Designing a minibinder for a bacterial nucleotidyltransferase domain

A protein surface that mixes charges, aromatic rings and loops poses an awkward chemical problem. Covering its greasy parts is favorable, but every polar group buried along the way gives up water and needs a new partner. This site, on a bacterial polymerase beta nucleotidyltransferase domain-containing protein, is such a mixture: a helical stretch bearing tyrosines and acids, next to loops with both polar and hydrophobic side chains.

The target sequence is: MELNLTHISPLPTSVIEFIESLAKNINVNRIIVFGSRANSDYNKYSDLDLAIDAPSITKIEWLQIKEYAYYDVRTVIQISLIHYNINPLRLQNQILTTGKIIYVK

The starting binder, a helical miniprotein of 63 residues, is: QISRARLIKARKVHRYARYLENKNEEGFFGKEYYISEEFIAEMRSLSPEEFEYYLELAKELAQ

This is the structural model for those sequences.
């Protein structure tokens, strides 16, 4: 499934570019939007909550991606990243049930 | 070009300004507006001049 931002648009260009960079990362299998932006009742400044399915990503690369999202994406939107694969199955199922899959490798 | 430290403070000031705009509205307790006492104290420690500077910077980032 190609990257599909239609359900969470509009987003600032800087945020779109960041999500596109995640979709180009060979370690990333899926990107799931969850939280308020997965539902209709959000605004343009709402936090962006992303769960990243990347079972083979190293801890170092994962921390580098989190650091980049926090310090280097030029936006007022807070981007929150969850490493999907290290969470308990119950939380994984909750993310998939309440979230929207926006990218599948 | 904006430094990492200035980006973070601008984001915090923007979040606090949204909190102030909405804290007096009934039923306004959405997840995105949850603010800790520590965060409020940090924001109140800014001088009016500093607060205004970062608020304007946040408006540029939010365009």
């Amino acid at each position: 499934m190609e990257l599909n931002l239609t359900h969470i648009s509009p987003l600032p260009t800087s945020v779109i570019e960041f999500i596109e960079s995640l979709a180009k990362n060979i370690n990333v299998n899926r990107i799931i939007v969850f939280g308020s932006r997965a539902n209709s009742d959000y605004n343009k400044y709402s936090d962006l909550d992303l769960a990243i399915d990347a079972p083979s990503i190293t801890k170092i690369e994962w921390l580098q991606i989190k650091e980049y999202a926090y310090y280097d994406v030029r936006t007022v939107i807070q981007i929150s990243l969850i490493h999907y694969n290290i969470n308990p199955l119950r939380l994984q199922n909750q993310i998939l049930t309440t979230g929207k899959i926006i990218y599948v490798k | 070009q904006i430094s990492r430290a200035r980006l973070i403070k601008a984001r915090k000031v923007h979040r606090y300004a949204r909190y102030l705009e909405n804290k007096n509205e009934e039923g306004f307790f959405g997840k995105e507006y949850y603010i800790s006492e520590e965060f409020i104290a940090e924001m109140r420690s800014l001088s009016p001049e500093e607060f205004e500077y970062y608020l304007e910077l946040a408006k540029e980032l939010a365009q």

All structures and outcomes here are computed, and none has been tested in the lab. A script chooses the substitutions, and each variant is compared with the baseline, the best design up to that point. The first baseline is the starting binder, which the modelling cannot place reliably on the target.

Variant 1. R18H in the binder's first helix, together with A62M in its third, ranks lower than the baseline. The pair trades a long, positive side chain for a shorter ring and a methyl group for a flexible hydrophobic chain. Neither design has a trustworthy pose, so contacts cannot explain the drop, and both substitutions are discarded.

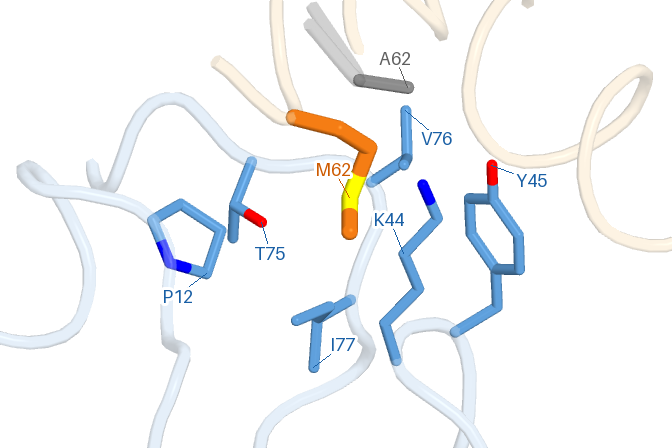
A62M near target Tyr45, Val76 and Ile77, with the old side chain in gray, the new one in orange and target residues in blue. Dashes in these pictures mark polar contacts in a single prediction; only those that persist from model to model count as bonds in the text.

Variant 2. R4L, near the start of the first helix, is predicted to be deleterious. Leucine suits a helix, but it has none of arginine's charge or hydrogen bonding. The binder's position remains uncertain, which leaves the cause open, and Arg4 stays.

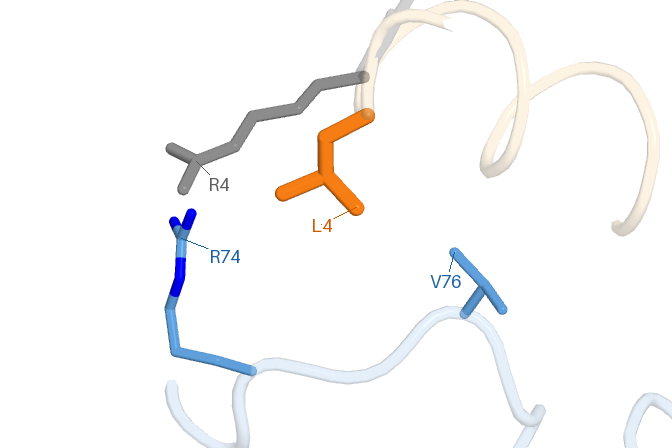
R4L with target Arg74 and Val76, the old binder overlaid on the new pose.

Variant 3. For L7A, a turn further along that helix, the predicted effect is negative. Trimming leucine to a methyl group removes hydrophobic surface and adds no polar group in return. There is still no dependable complex in which to trace the loss, and the baseline stands.

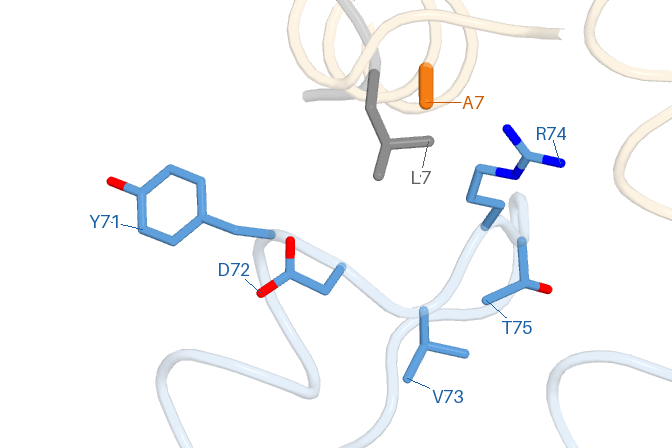
L7A beside the target stretch from Tyr71 to Thr75.

Variant 4. Y33T, in a binder loop, is predicted to be neutral. A large aromatic side chain becomes a small branched one that still carries a hydroxyl. As neither design settles on the target, this says little about what the position needs, and Tyr33 is retained.

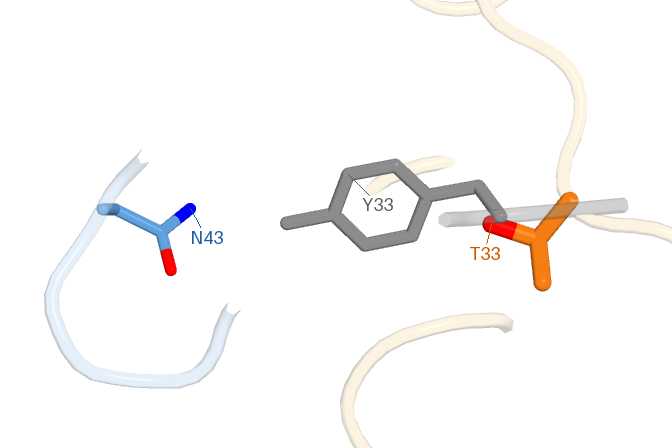
Y33T with target Asn43.

Variant 5. The combination of R4E and H14S, both in the first helix, ranks lower. One reverses a charge and the other replaces a ring with a small polar group. With the docking still unresolved and both made at once, neither can be singled out, and neither is kept.

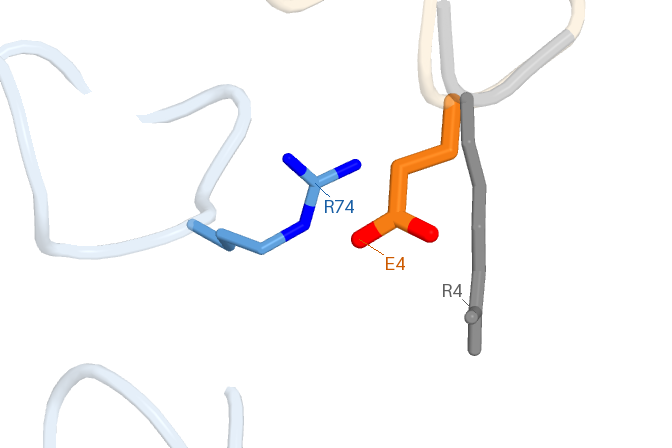
R4E with target Arg74, the old binder overlaid on the new pose.

Variant 6. L7N, in the first helix, is predicted to be strongly beneficial. The binder now takes up a well-defined pose, in which Asn7 hydrogen bonds to the backbone of target Tyr71, Val73 and Thr75 and rests against Arg74. Where the target's helix gives way to a loop, backbone groups are available for pairing. An amide can both donate and accept hydrogen bonds there, which neither leucine nor alanine can do with its side chain, and this probably fixes the binder in place. This variant becomes the baseline.

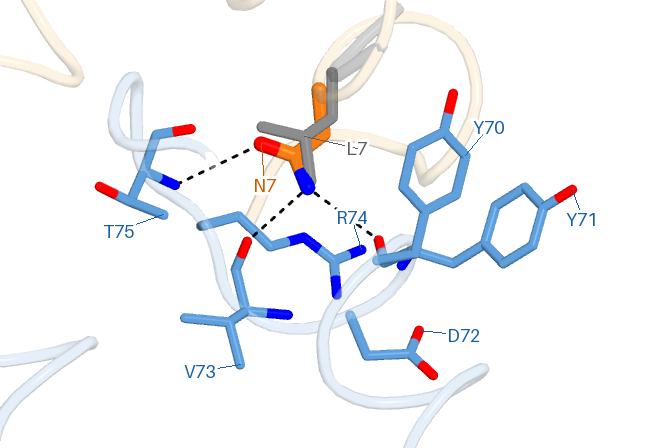
L7N with target residues Tyr70 through Thr75.

Variant 7. E32K, in a binder loop, ranks about level with the new baseline. Glu32 only grazes target Ser36, and the lysine finds no lasting partner. Reversing the charge seems to matter little this far out on the rim, and Glu32 remains.

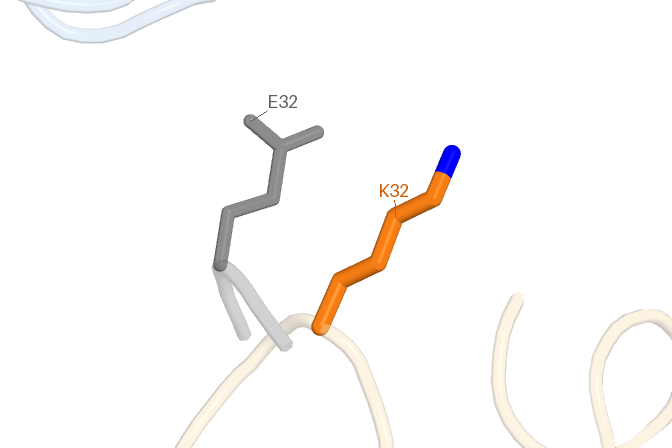
E32K, with the old binder overlaid on the new pose and no target residue near enough to show.

Variant 8. Pairing N7L with I8V in the first helix has a large negative predicted effect. Leu7 still leans on target Arg74, but the hydrogen bonds to the backbone of Tyr71, Val73 and Thr75 are gone. Val8 lies against target Tyr70 and Tyr71, just as Ile8 does. The contacts therefore point to the missing amide as the likelier cause, in line with variant 6. The pair is dropped.

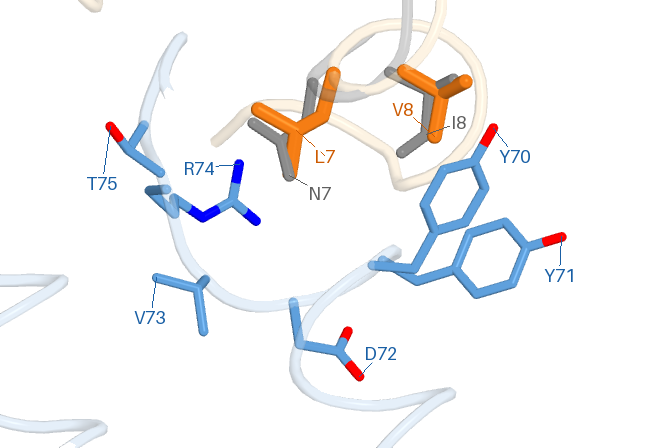
N7L and I8V with target Tyr70, Tyr71, Val73, Arg74 and Thr75.

Variant 9. R11L, in the middle of the first helix, ranks far lower. In the baseline, Arg11 hydrogen bonds to the backbone of target Tyr70, Val73 and Thr75 and lies against Val76. Its guanidinium group is well suited to donating to backbone carbonyls. Leucine offers only hydrophobic contact, and the binder no longer has a reliable pose, so Arg11 stays.

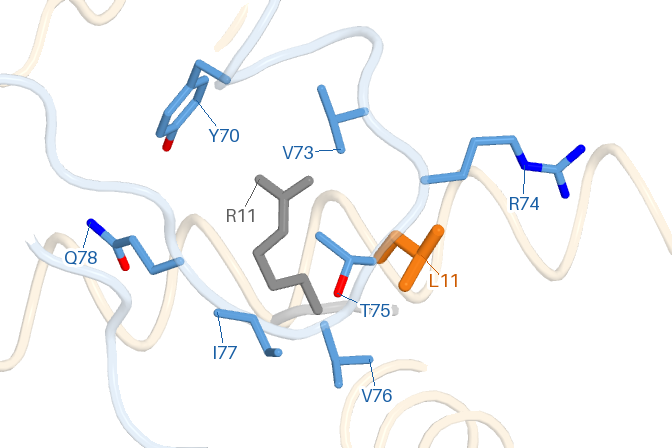
R11L with target Tyr70, Val73, Thr75 and Val76.

Variant 10. R11E, at the same position, is predicted to be strongly deleterious. The binder adopts a different pose, where Glu11 forms a salt bridge with target Arg74 and touches Arg74, Thr75 and Val76. A carboxylate cannot donate hydrogen bonds to carbonyls, and the new ion pair apparently does not make up for arginine's hold on the backbone. The baseline is unchanged.

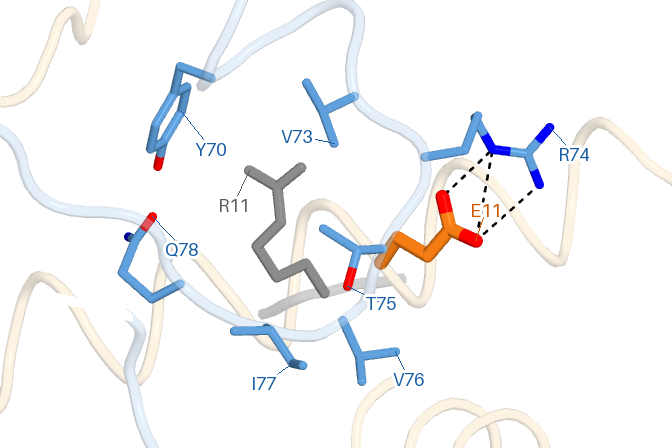
R11E with target Arg74, Thr75, Val76 and neighboring residues.

Variant 11. With A62Y, at the end of the third helix, the design ranks far below the baseline. Ala62 sits against target Tyr45. The tyrosine reaches further, touching target Pro12, Lys44, Tyr45, Val76 and Ile77 and hydrogen bonding to the backbone of Lys44. Meanwhile, binder Arg18 loses its hydrogen bonds to target Asn43 and the backbone of Tyr45. The bulky ring may disturb the fit around this loop, costing more than its added contacts return. Ala62 is kept.

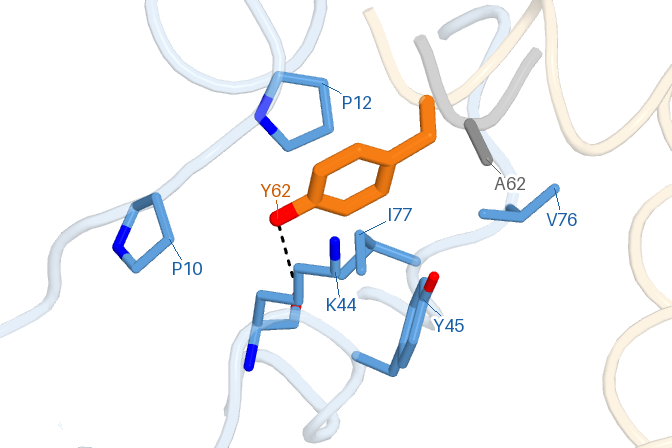
A62Y with target Pro12, Lys44, Tyr45, Val76 and Ile77.

Variant 12. The predicted effect of R4K in the first helix, with E32R in a loop, is strongly negative. Baseline Arg4 forms salt bridges with target Glu67 and Asp72 and lies on Tyr71, whereas the variant cannot be placed with confidence. Lysine keeps the charge but lacks the broad, flat guanidinium that can span acids and stack on a ring. Since position 32 tolerates lysine in variant 7, R4K is the likelier culprit, though it is not tested alone. Neither is carried forward.

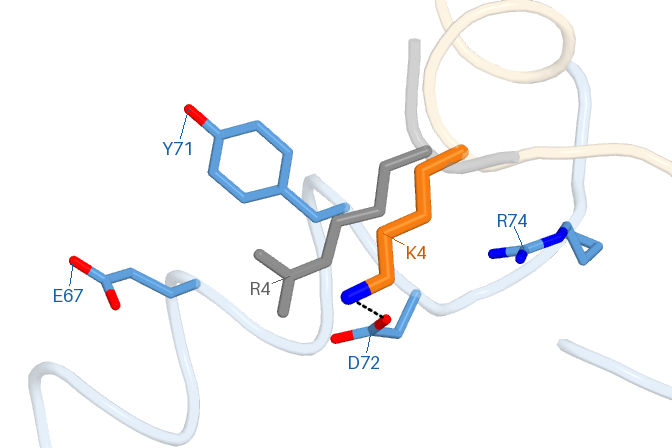
R4K with target Glu67, Tyr71, Asp72 and Arg74.

Variant 13. N7D in the first helix plus A58I in the third is predicted to be highly deleterious. The defined pose disappears, and with it the hydrogen bonds from position 7 to the target backbone. Aspartate has asparagine's shape but cannot donate from its side chain, and its charge may be repelled by carbonyl oxygens. Isoleucine also adds bulk where Ala58 just brushes target Val76. Either could be responsible, and both are discarded.

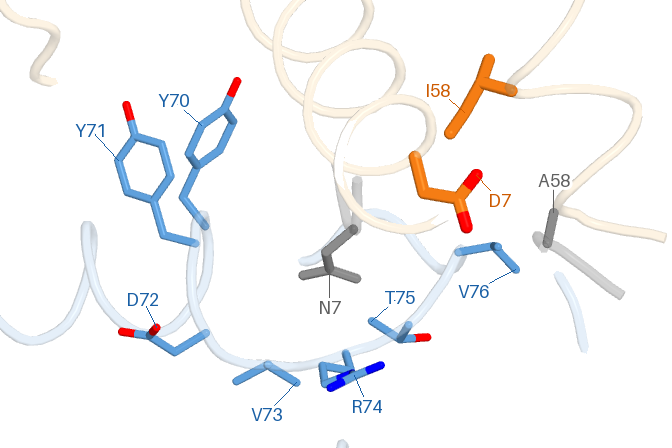
N7D and A58I with target residues Tyr70 through Val76.

Variant 14. R11Y, back in the first helix, ranks far lower. Arg11's bonds to the backbone of target Tyr70, Val73 and Thr75 give way to an uncertain pose. Tyrosine can donate a hydrogen bond, but a lone hydroxyl on a rigid ring seems a poor stand-in for a guanidinium on a flexible chain. As with leucine and glutamate, the baseline keeps its arginine.

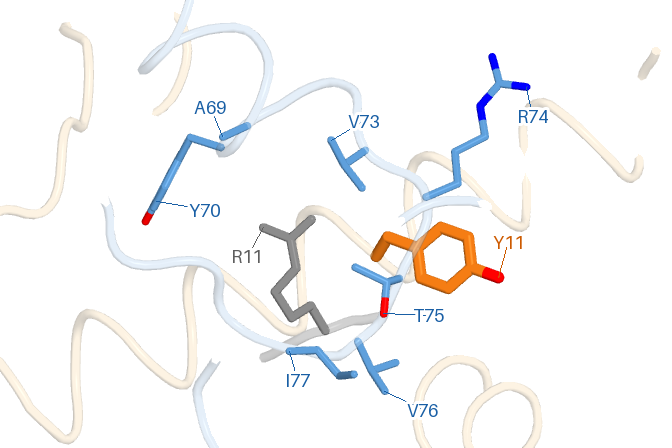
R11Y with target Tyr70, Val73, Thr75, Val76 and neighboring residues.

Variant 15. Together, I8V and H14F in the first helix have a positive predicted effect. Val8 keeps Ile8's contacts with target Tyr70 and Tyr71, and Phe14 covers target Tyr45 and Val76 as His14 does. Binder Arg4 also gains close contact with target Asp72. A nonpolar ring plausibly suits the Tyr45 and Val76 patch better than histidine, but the partners are unchanged and the credit cannot be divided. Valine's presence here does support blaming N7L in variant 8. Both substitutions enter the baseline.

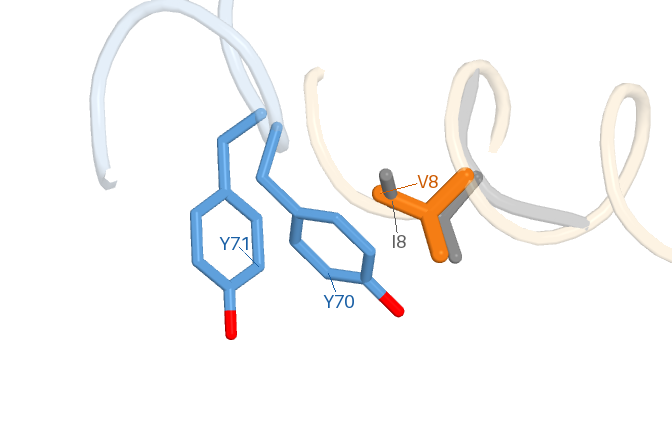
I8V with target Tyr70 and Tyr71.

Variant 16. N24D, in a binder loop, is predicted to be neutral. Neither the amide nor the acid keeps in touch with the target, so the added charge presumably just faces water. Asn24 stays.

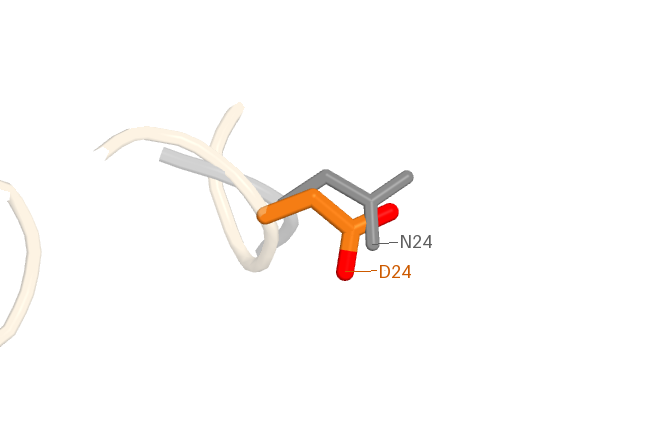
N24D, with no target residue near enough to show.

Variant 17. Q1D at the binder's amino terminus, combined with A58M in the third helix, ranks far lower. In the baseline, Gln1 rests on target Arg74 and Ala58 lightly touches Val76, but the variant has no dependable pose. An acid near Arg74 might look attractive, yet target Asp72 is also close, and methionine may crowd Val76. Variant 13 also enlarges Ala58, though neither variant isolates that change. Both substitutions are dropped.

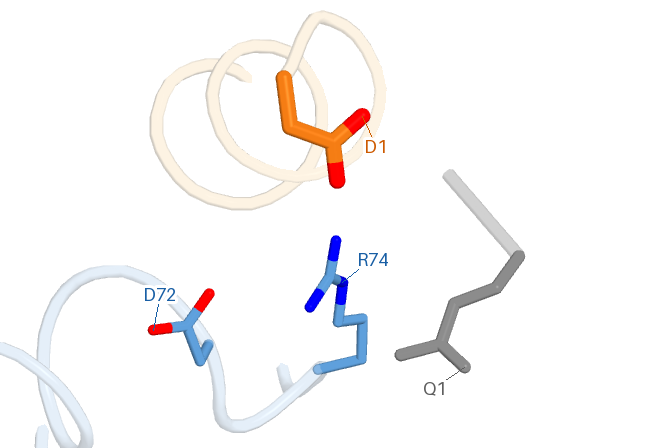
Q1D with target Asp72 and Arg74, the variant overlaid on the earlier design's pose.

The best design is variant 15, which carries L7N, I8V and H14F. It ranks far higher than the start and has a confidently predicted interface.

Its sequence is: QISRARNVKARKVFRYARYLENKNEEGFFGKEYYISEEFIAEMRSLSPEEFEYYLELAKELAQ

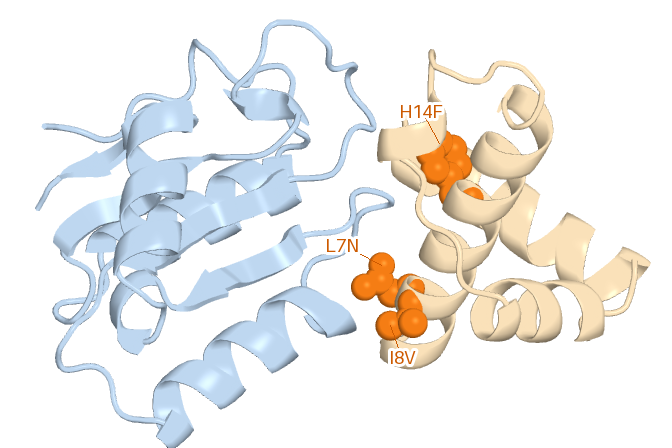
The final complex, with the target in pale blue, the binder in pale orange and the side chains that differ from the start as orange spheres.

For this target, the predictions favor a helix that offers hydrogen bonds to the exposed backbone from Tyr70 to Thr75. The best-supported choices are asparagine at binder position 7 and arginine at 11, whose hydrophobic, acidic and aromatic replacements all rank far lower. Around them, the modelled interface uses binder Arg4 for target Glu67 and Asp72, Arg15 for Asp47, and Arg18 for Asn43 and the Tyr45 backbone, although Arg15 is never varied.

Nonpolar side chains complete the predicted fit: binder Val8 on target Tyr70 and Tyr71, Phe14 and Ala62 on Tyr45 and Val76, and Leu61 on Arg74 and Val76. Binder loop positions 24 and 32 appear tolerant, even though Glu32 hydrogen bonds to target Ser46 in the final model. The predictions argue against giving up the donors at 7 and 11 or placing a large ring at 62 and, less firmly, against replacing Arg4 or enlarging Ala58.